Side-chain swaps in a minibinder against a KilA-N domain-containing protein

The target was a KilA-N domain-containing protein: MNAVGITSRSGRGGGTYAHSDIAFEFASWISPEFKLYIIQDYQRLKQEEAYKNQIEWRANRYLSKLNYGFQTDAVKEHIVPTITPAQQRYAYANEADLVNVAVFGMTAKQFQKQFPNKEGNLRDNASIEELLVINNIQLLNSEMIKSGIDSPTRLKELNRIAKEQYQTLVNNNQKALQELKKLDNK

The starting binder was: MISVKELKKEFLKRAKSVSKKPLLLKQFKKIIKGYKNTDDPEDKLAYKLMMIIAIKNTEFFEKLQ

All structures and binding outcomes described here were computed, and none was measured.

Trial 1 made p.Pro41Lys early in the binder's third helix, where the proline had no lasting contact with the target. Next to the starting sequence, the variant was predicted to bind better, and it became the parent sequence. The lysine found no steady partner either, so contacts did not explain the gain.

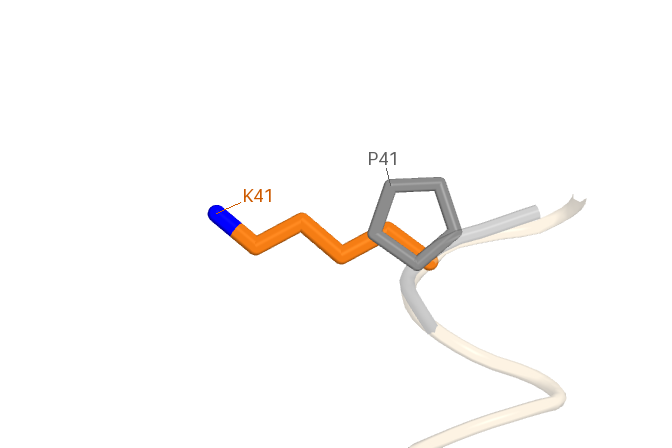
Close-up of p.Pro41Lys, with the old side chain gray and the new one orange; target residues, blue in other close-ups, are too distant to appear. These views use one predicted model apiece and draw its polar contacts as dashes; the text counts only contacts that most of the models share.

Trial 2 made p.Ile53Tyr in the third helix, where isoleucine rested against target Leu63 and Leu132. The modelled binding call was much weaker than for the parent sequence. Tyrosine touched target Asn60 and Leu132 but not Leu63, and the binder shifted, suggesting that this sequence could not house the ring without moving.

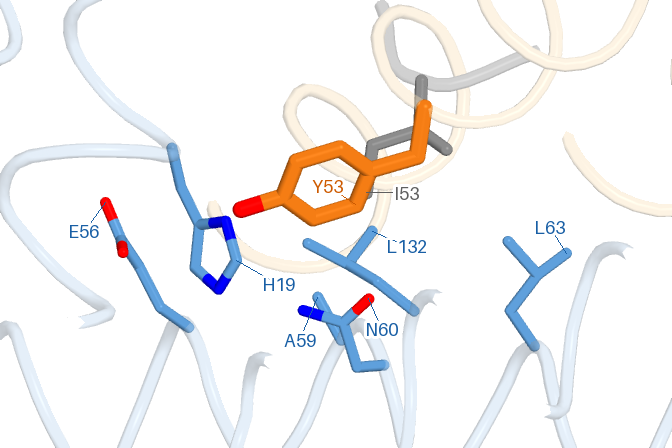
The p.Ile53Tyr swap beside target Asn60, Leu63 and Leu132.

Trial 3 made p.Met50Ile, replacing a third-helix methionine nestled among target Ala59, Tyr62 and Leu63. Carrying it, the binder was expected to attach far less firmly. No reliable binding arrangement emerged. Isoleucine, shorter and branched near the backbone, may have lacked methionine's flexible reach.

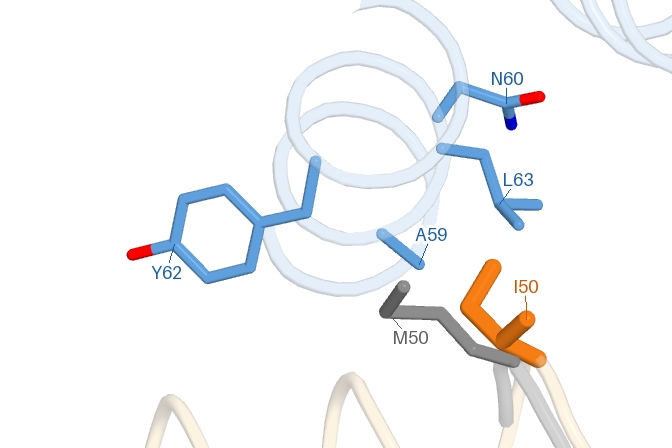
The p.Met50Ile swap beside target Ala59, Tyr62 and Leu63.

Trial 4 made p.Tyr47Phe, removing the hydroxyl from a third-helix ring that lay against target Tyr62. Recognition of the target was predicted to deteriorate sharply. The binder could not be placed with confidence, and the old contacts offered no clear reason for the hydroxyl to matter.

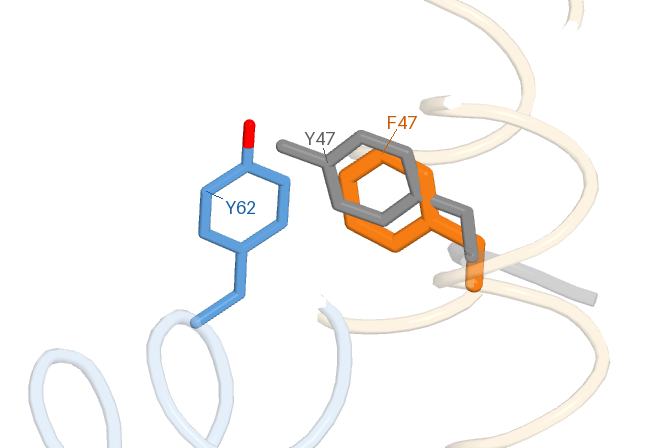
The p.Tyr47Phe swap beside target Tyr62.

Trial 5 made p.Gln27Leu + p.Ile31Tyr in the second helix. The glutamine had hydrogen-bonded to target Asn67 and touched Phe70, while the isoleucine grazed target Leu63 and Leu66. The computed effect on binding was strongly negative, and the arrangement was uncertain. Leucine's side chain cannot hydrogen-bond and tyrosine adds bulk, so either swap might have contributed.

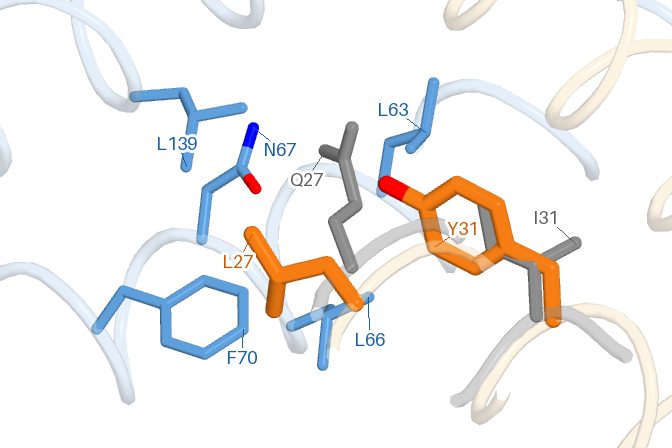
The p.Gln27Leu + p.Ile31Tyr swaps beside target Leu63, Leu66, Asn67 and Phe70.

Trial 6 made p.Lys56Ala, shortening a third-helix lysine that had no steady target partner. Next to the parent sequence, the variant was predicted to bind far worse. Alanine touched target Phe26, but the binder moved, parting its Leu45 from target Tyr51 and its Phe60 from target Ile161. That rearrangement may have outweighed the new contacts.

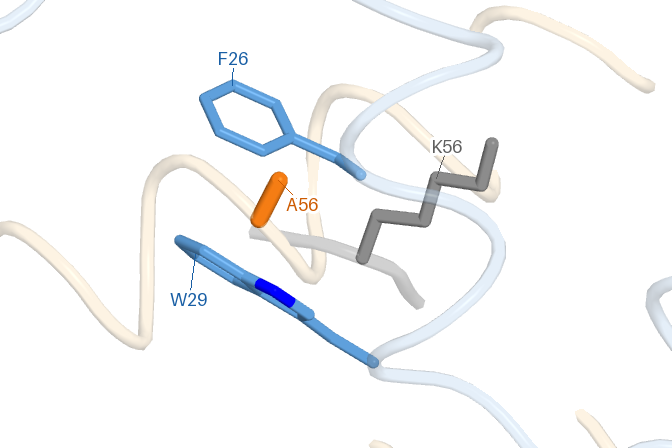
The p.Lys56Ala swap beside target Phe26 and Trp29.

Trial 7 made p.Leu45Val in the third helix, where leucine leaned on target Tyr51. The prediction was for weakened binding. Valine met target Ile55 instead, perhaps being too short to reach the ring, and binder Asn57 lost its packing against target Asn136.

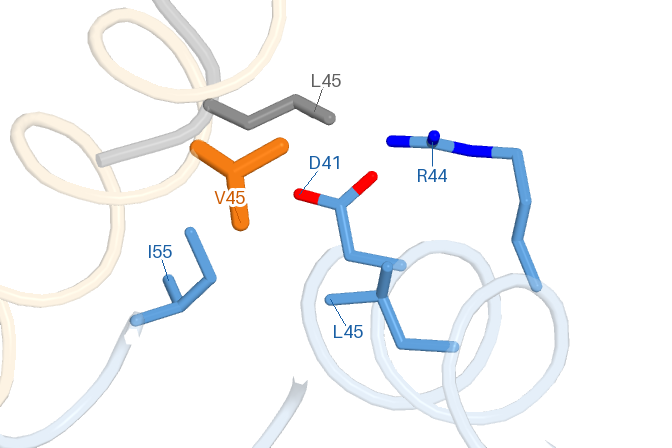
The p.Leu45Val swap beside target Arg44, Leu45 and Ile55.

Trial 8 made p.Phe61Val late in the third helix, where the ring covered target Leu139, Leu140 and Glu143. With this swap, the binder was expected to hold on much less firmly. Valine retained only target Leu140 and the binder changed position, suggesting that this largely nonpolar patch needed a broad side chain.

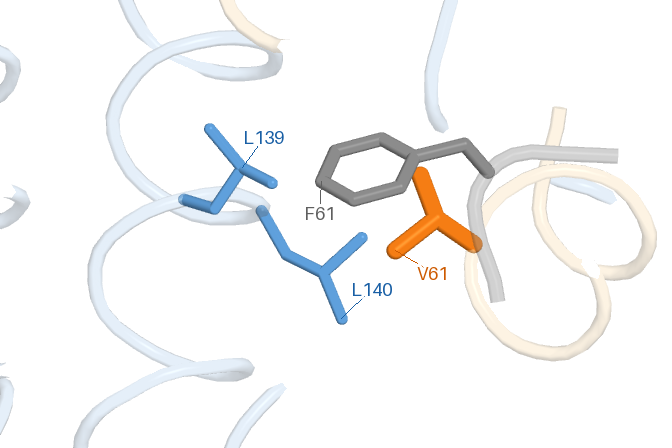
The p.Phe61Val swap beside target Leu139 and Leu140.

Trial 9 made p.Phe60Trp + p.Phe61Gly, changing that same ring and its neighbor, which touched target Asn136, Leu140, Ile161 and Gln165. Recognition was predicted to deteriorate. In a shifted complex, tryptophan missed target Ile161 and glycine made no lasting contact. Lost nonpolar cover and glycine's tendency to loosen helices were plausible causes, although the swaps were not tested separately.

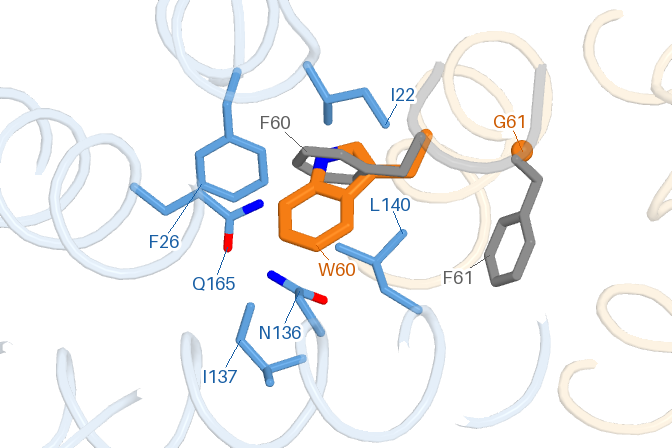
The p.Phe60Trp + p.Phe61Gly swaps beside target Asn136, Leu140 and Gln165.

Trial 10 made p.Asp43Gln in the third helix. The aspartate had formed a salt bridge with target Arg58 and a hydrogen bond with target Tyr62. The effect on predicted binding was strongly negative. Glutamine only brushed the arginine, which also lost its bridge to binder Asp40. A short, negatively charged side chain probably anchored this polar cluster.

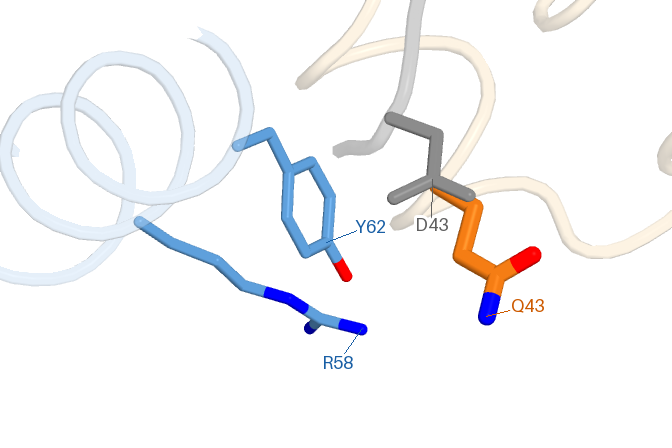
The p.Asp43Gln swap beside target Arg58 and Tyr62.

Trial 11 made p.Ala46Val + p.Phe60Val in the third helix. The alanine had sat against target Arg58 and Ala59, and the ring against target Asn136, Leu140, Ile161 and Gln165. Compared with the parent sequence, the variant was modelled to bind far worse. The binder shifted, its Val46 adding target Ile55 and Tyr62 while its Val60 kept only target Gln165. Crowding at one site or a gap at the other could have been responsible.

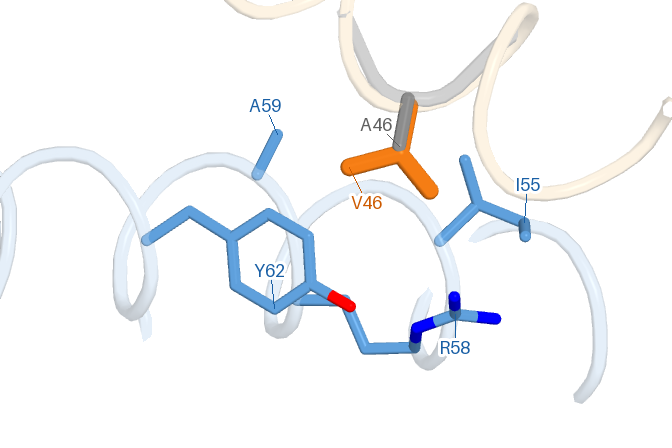
The p.Ala46Val swap beside target Ile55, Arg58, Ala59 and Tyr62.

Trial 12 made p.Pro22Asn + p.Phe60Met, replacing the same ring along with a second-helix proline that skimmed target Glu143. The computed binding call was about unchanged, and the parent sequence stayed. Asparagine had no steady partner, while methionine lay along target Gln165, Thr168 and Leu169, with a backbone hydrogen bond to that glutamine. A long nonpolar chain apparently could stand in for the ring in this pairing.

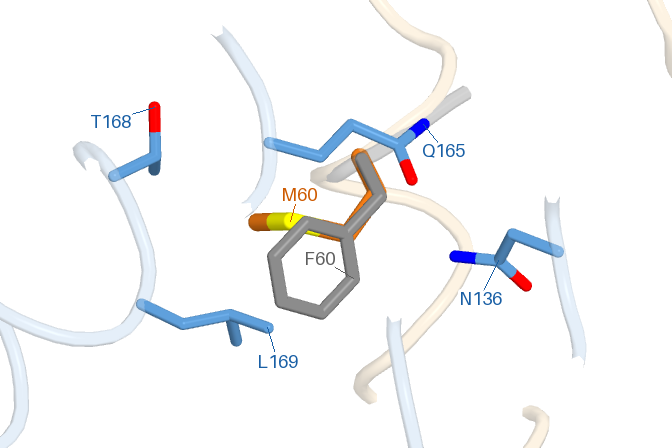
The p.Phe60Met swap beside target Gln165, Thr168 and Leu169.

Trial 13 made p.Lys20Met + p.Ile53Tyr. The lysine, in the loop before the second helix, had no lasting target contact, and the isoleucine touched target Leu63 and Leu132. Carrying both swaps, the binder was expected to attach more firmly, and it became the parent sequence. Methionine settled against target Leu139, Leu140 and Glu143, while tyrosine kept both of isoleucine's partners and added target Asn60. Since the tyrosine alone had fared badly, methionine made the difference, perhaps by providing a nonpolar anchor that held the binder where the ring could fit.

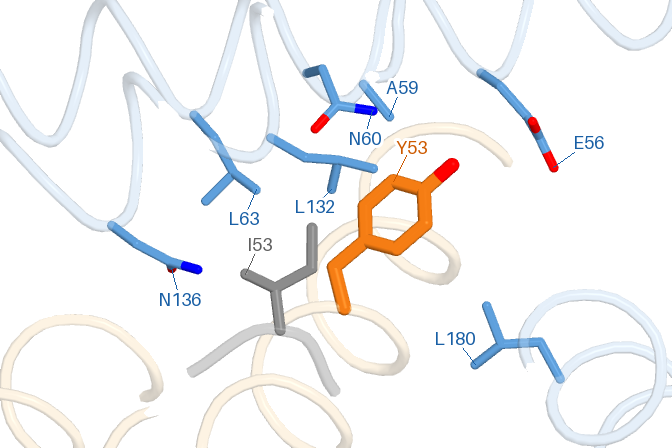
The p.Ile53Tyr swap beside target Asn60, Leu63, Leu132 and Asn136.

Trial 14 made p.Met20Pro + p.Tyr53Gln, altering the two residues newly seated around target Leu139 and Leu63. Recognition was expected to deteriorate. Proline kept only target Glu143, glutamine missed target Asn60, and binder Asn57 lost its hydrogen bond to target Asn136. Reduced packing at either swapped site could have explained the decline.

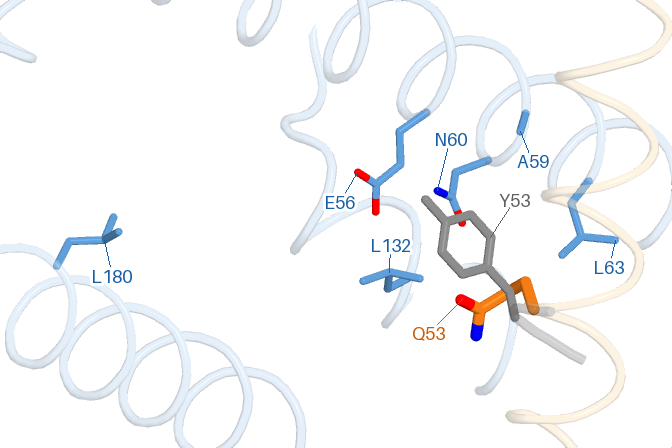
The p.Tyr53Gln swap beside target Asn60, Leu63 and Leu132.

Trial 15 made p.Lys56Ala on the current parent sequence, where the lysine still lacked a steady partner. The predicted effect on binding was roughly neutral, and the swap was not kept. Alanine again touched target Phe26, but this time the binder stayed put, possibly steadied by its Met20 and Tyr53.

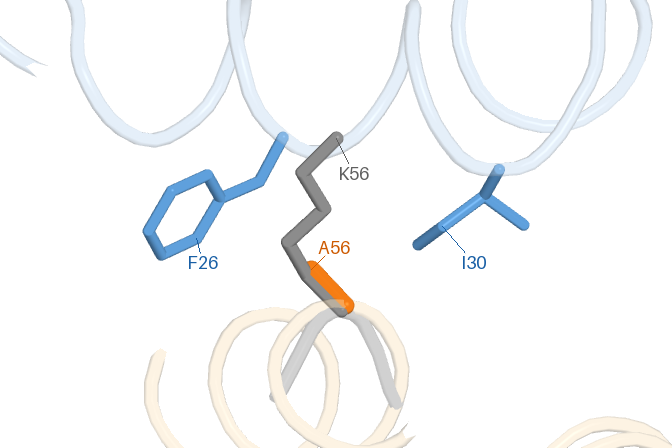
The p.Lys56Ala swap beside target Phe26 and Ile30.

Trial 16 made p.Gly34Ala + p.Tyr47Phe. The second-helix glycine had no regular target contact, and the tyrosine lay against target Tyr62. Next to the parent sequence, which was retained, the variant was predicted to bind about equally well. Alanine gained no partner and phenylalanine preserved the ring contact. The hydroxyl thus seemed dispensable here, unlike in trial 4, whether because of the newer parent sequence or the helix-favoring alanine.

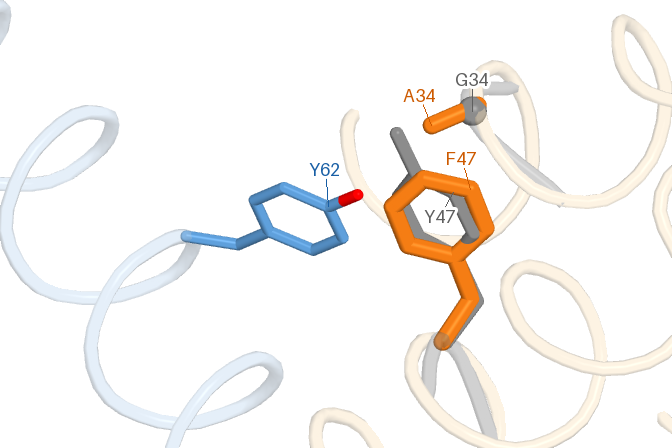
The p.Gly34Ala + p.Tyr47Phe swaps with target Tyr62.

Trial 17 made p.Leu23Arg + p.Glu42Gln. The second-helix leucine had touched target Phe70 and Leu139, while the third-helix glutamate touched target Ile55 and formed a salt bridge with target Arg58. With these swaps, the binder was expected to attach far less firmly. Arginine kept leucine's partners and paired with target Glu143, but came near the positively charged target Lys146. Glutamine traded the salt bridge for hydrogen bonds to target Tyr51 and Arg58. Repulsion, the lost charge pair or both may have outweighed the new bonds.

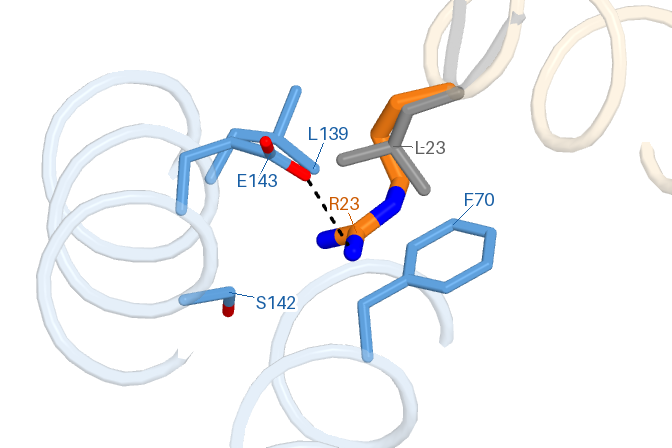
The p.Leu23Arg swap beside target Phe70, Leu139 and Glu143.

Trial 18 made p.Ile31Trp + p.Glu42Asp, enlarging the residue that grazed target Leu63 and Leu66 and shortening the acid paired with target Arg58. The modelled effect on binding was strongly negative. Tryptophan pressed against target Tyr62, Leu63 and Leu66, while binder Asp43 and Met50 lost their packing against that tyrosine. The new aspartate hydrogen-bonded to target Tyr51 but formed no salt bridge. Crowding and insufficient reach were both plausible causes.

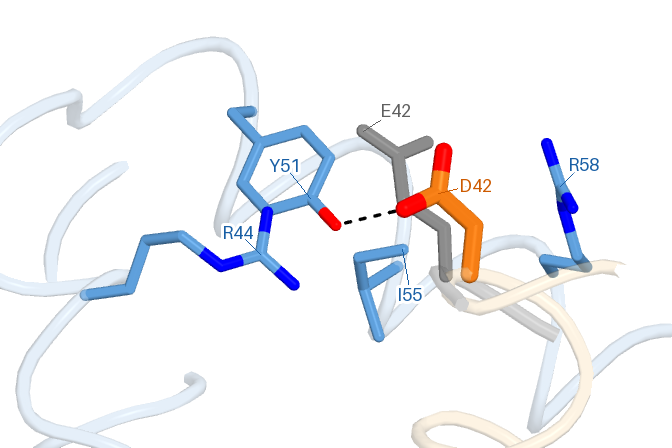
The p.Glu42Asp swap beside target Tyr51, Ile55 and Arg58.

The best design came from trial 13, carried p.Lys20Met + p.Pro41Lys + p.Ile53Tyr, and was predicted to bind far better than the start: MISVKELKKEFLKRAKSVSMKPLLLKQFKKIIKGYKNTDDKEDKLAYKLMMIYAIKNTEFFEKLQ

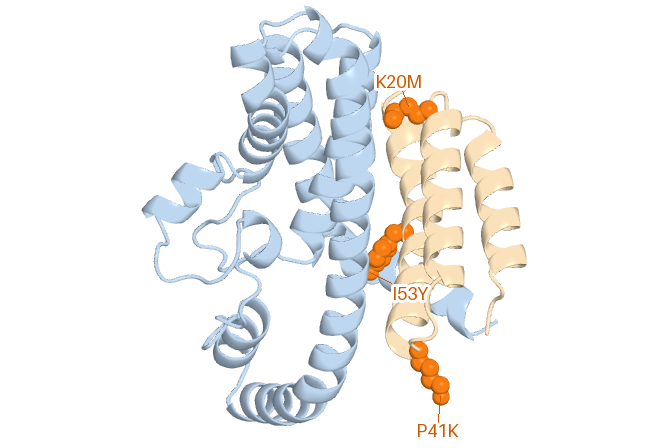
The whole final complex, with the target pale blue, the binder pale orange and the side chains changed from the start as orange spheres.

Overall, the predictions favored a binder that covered the target's helices with long or broad nonpolar side chains. These were binder Met20 and Phe61 against target Leu139 and Leu140, and binder Met50 and an aromatic residue 47 against target Tyr62. Binder Tyr53 was favored in the company of Met20, position 60 accepted phenylalanine or, in one pairing, methionine, and Lys41 helped without a steady contact.

The favored polar side chains were binder Glu42 and Asp43, both paired with target Arg58, and the best design also kept hydrogen bonds from binder Gln27 to target Asn67 and from binder Asn57 to target Asn136. The predictions argued against valine at binder positions 45 and 61, isoleucine at 50 and loss of the acid at 43. Less certainly, because the swaps came in pairs, they also discouraged extra bulk at 31 or 46, a positive charge at 23, and a neutral or shorter side chain at 42.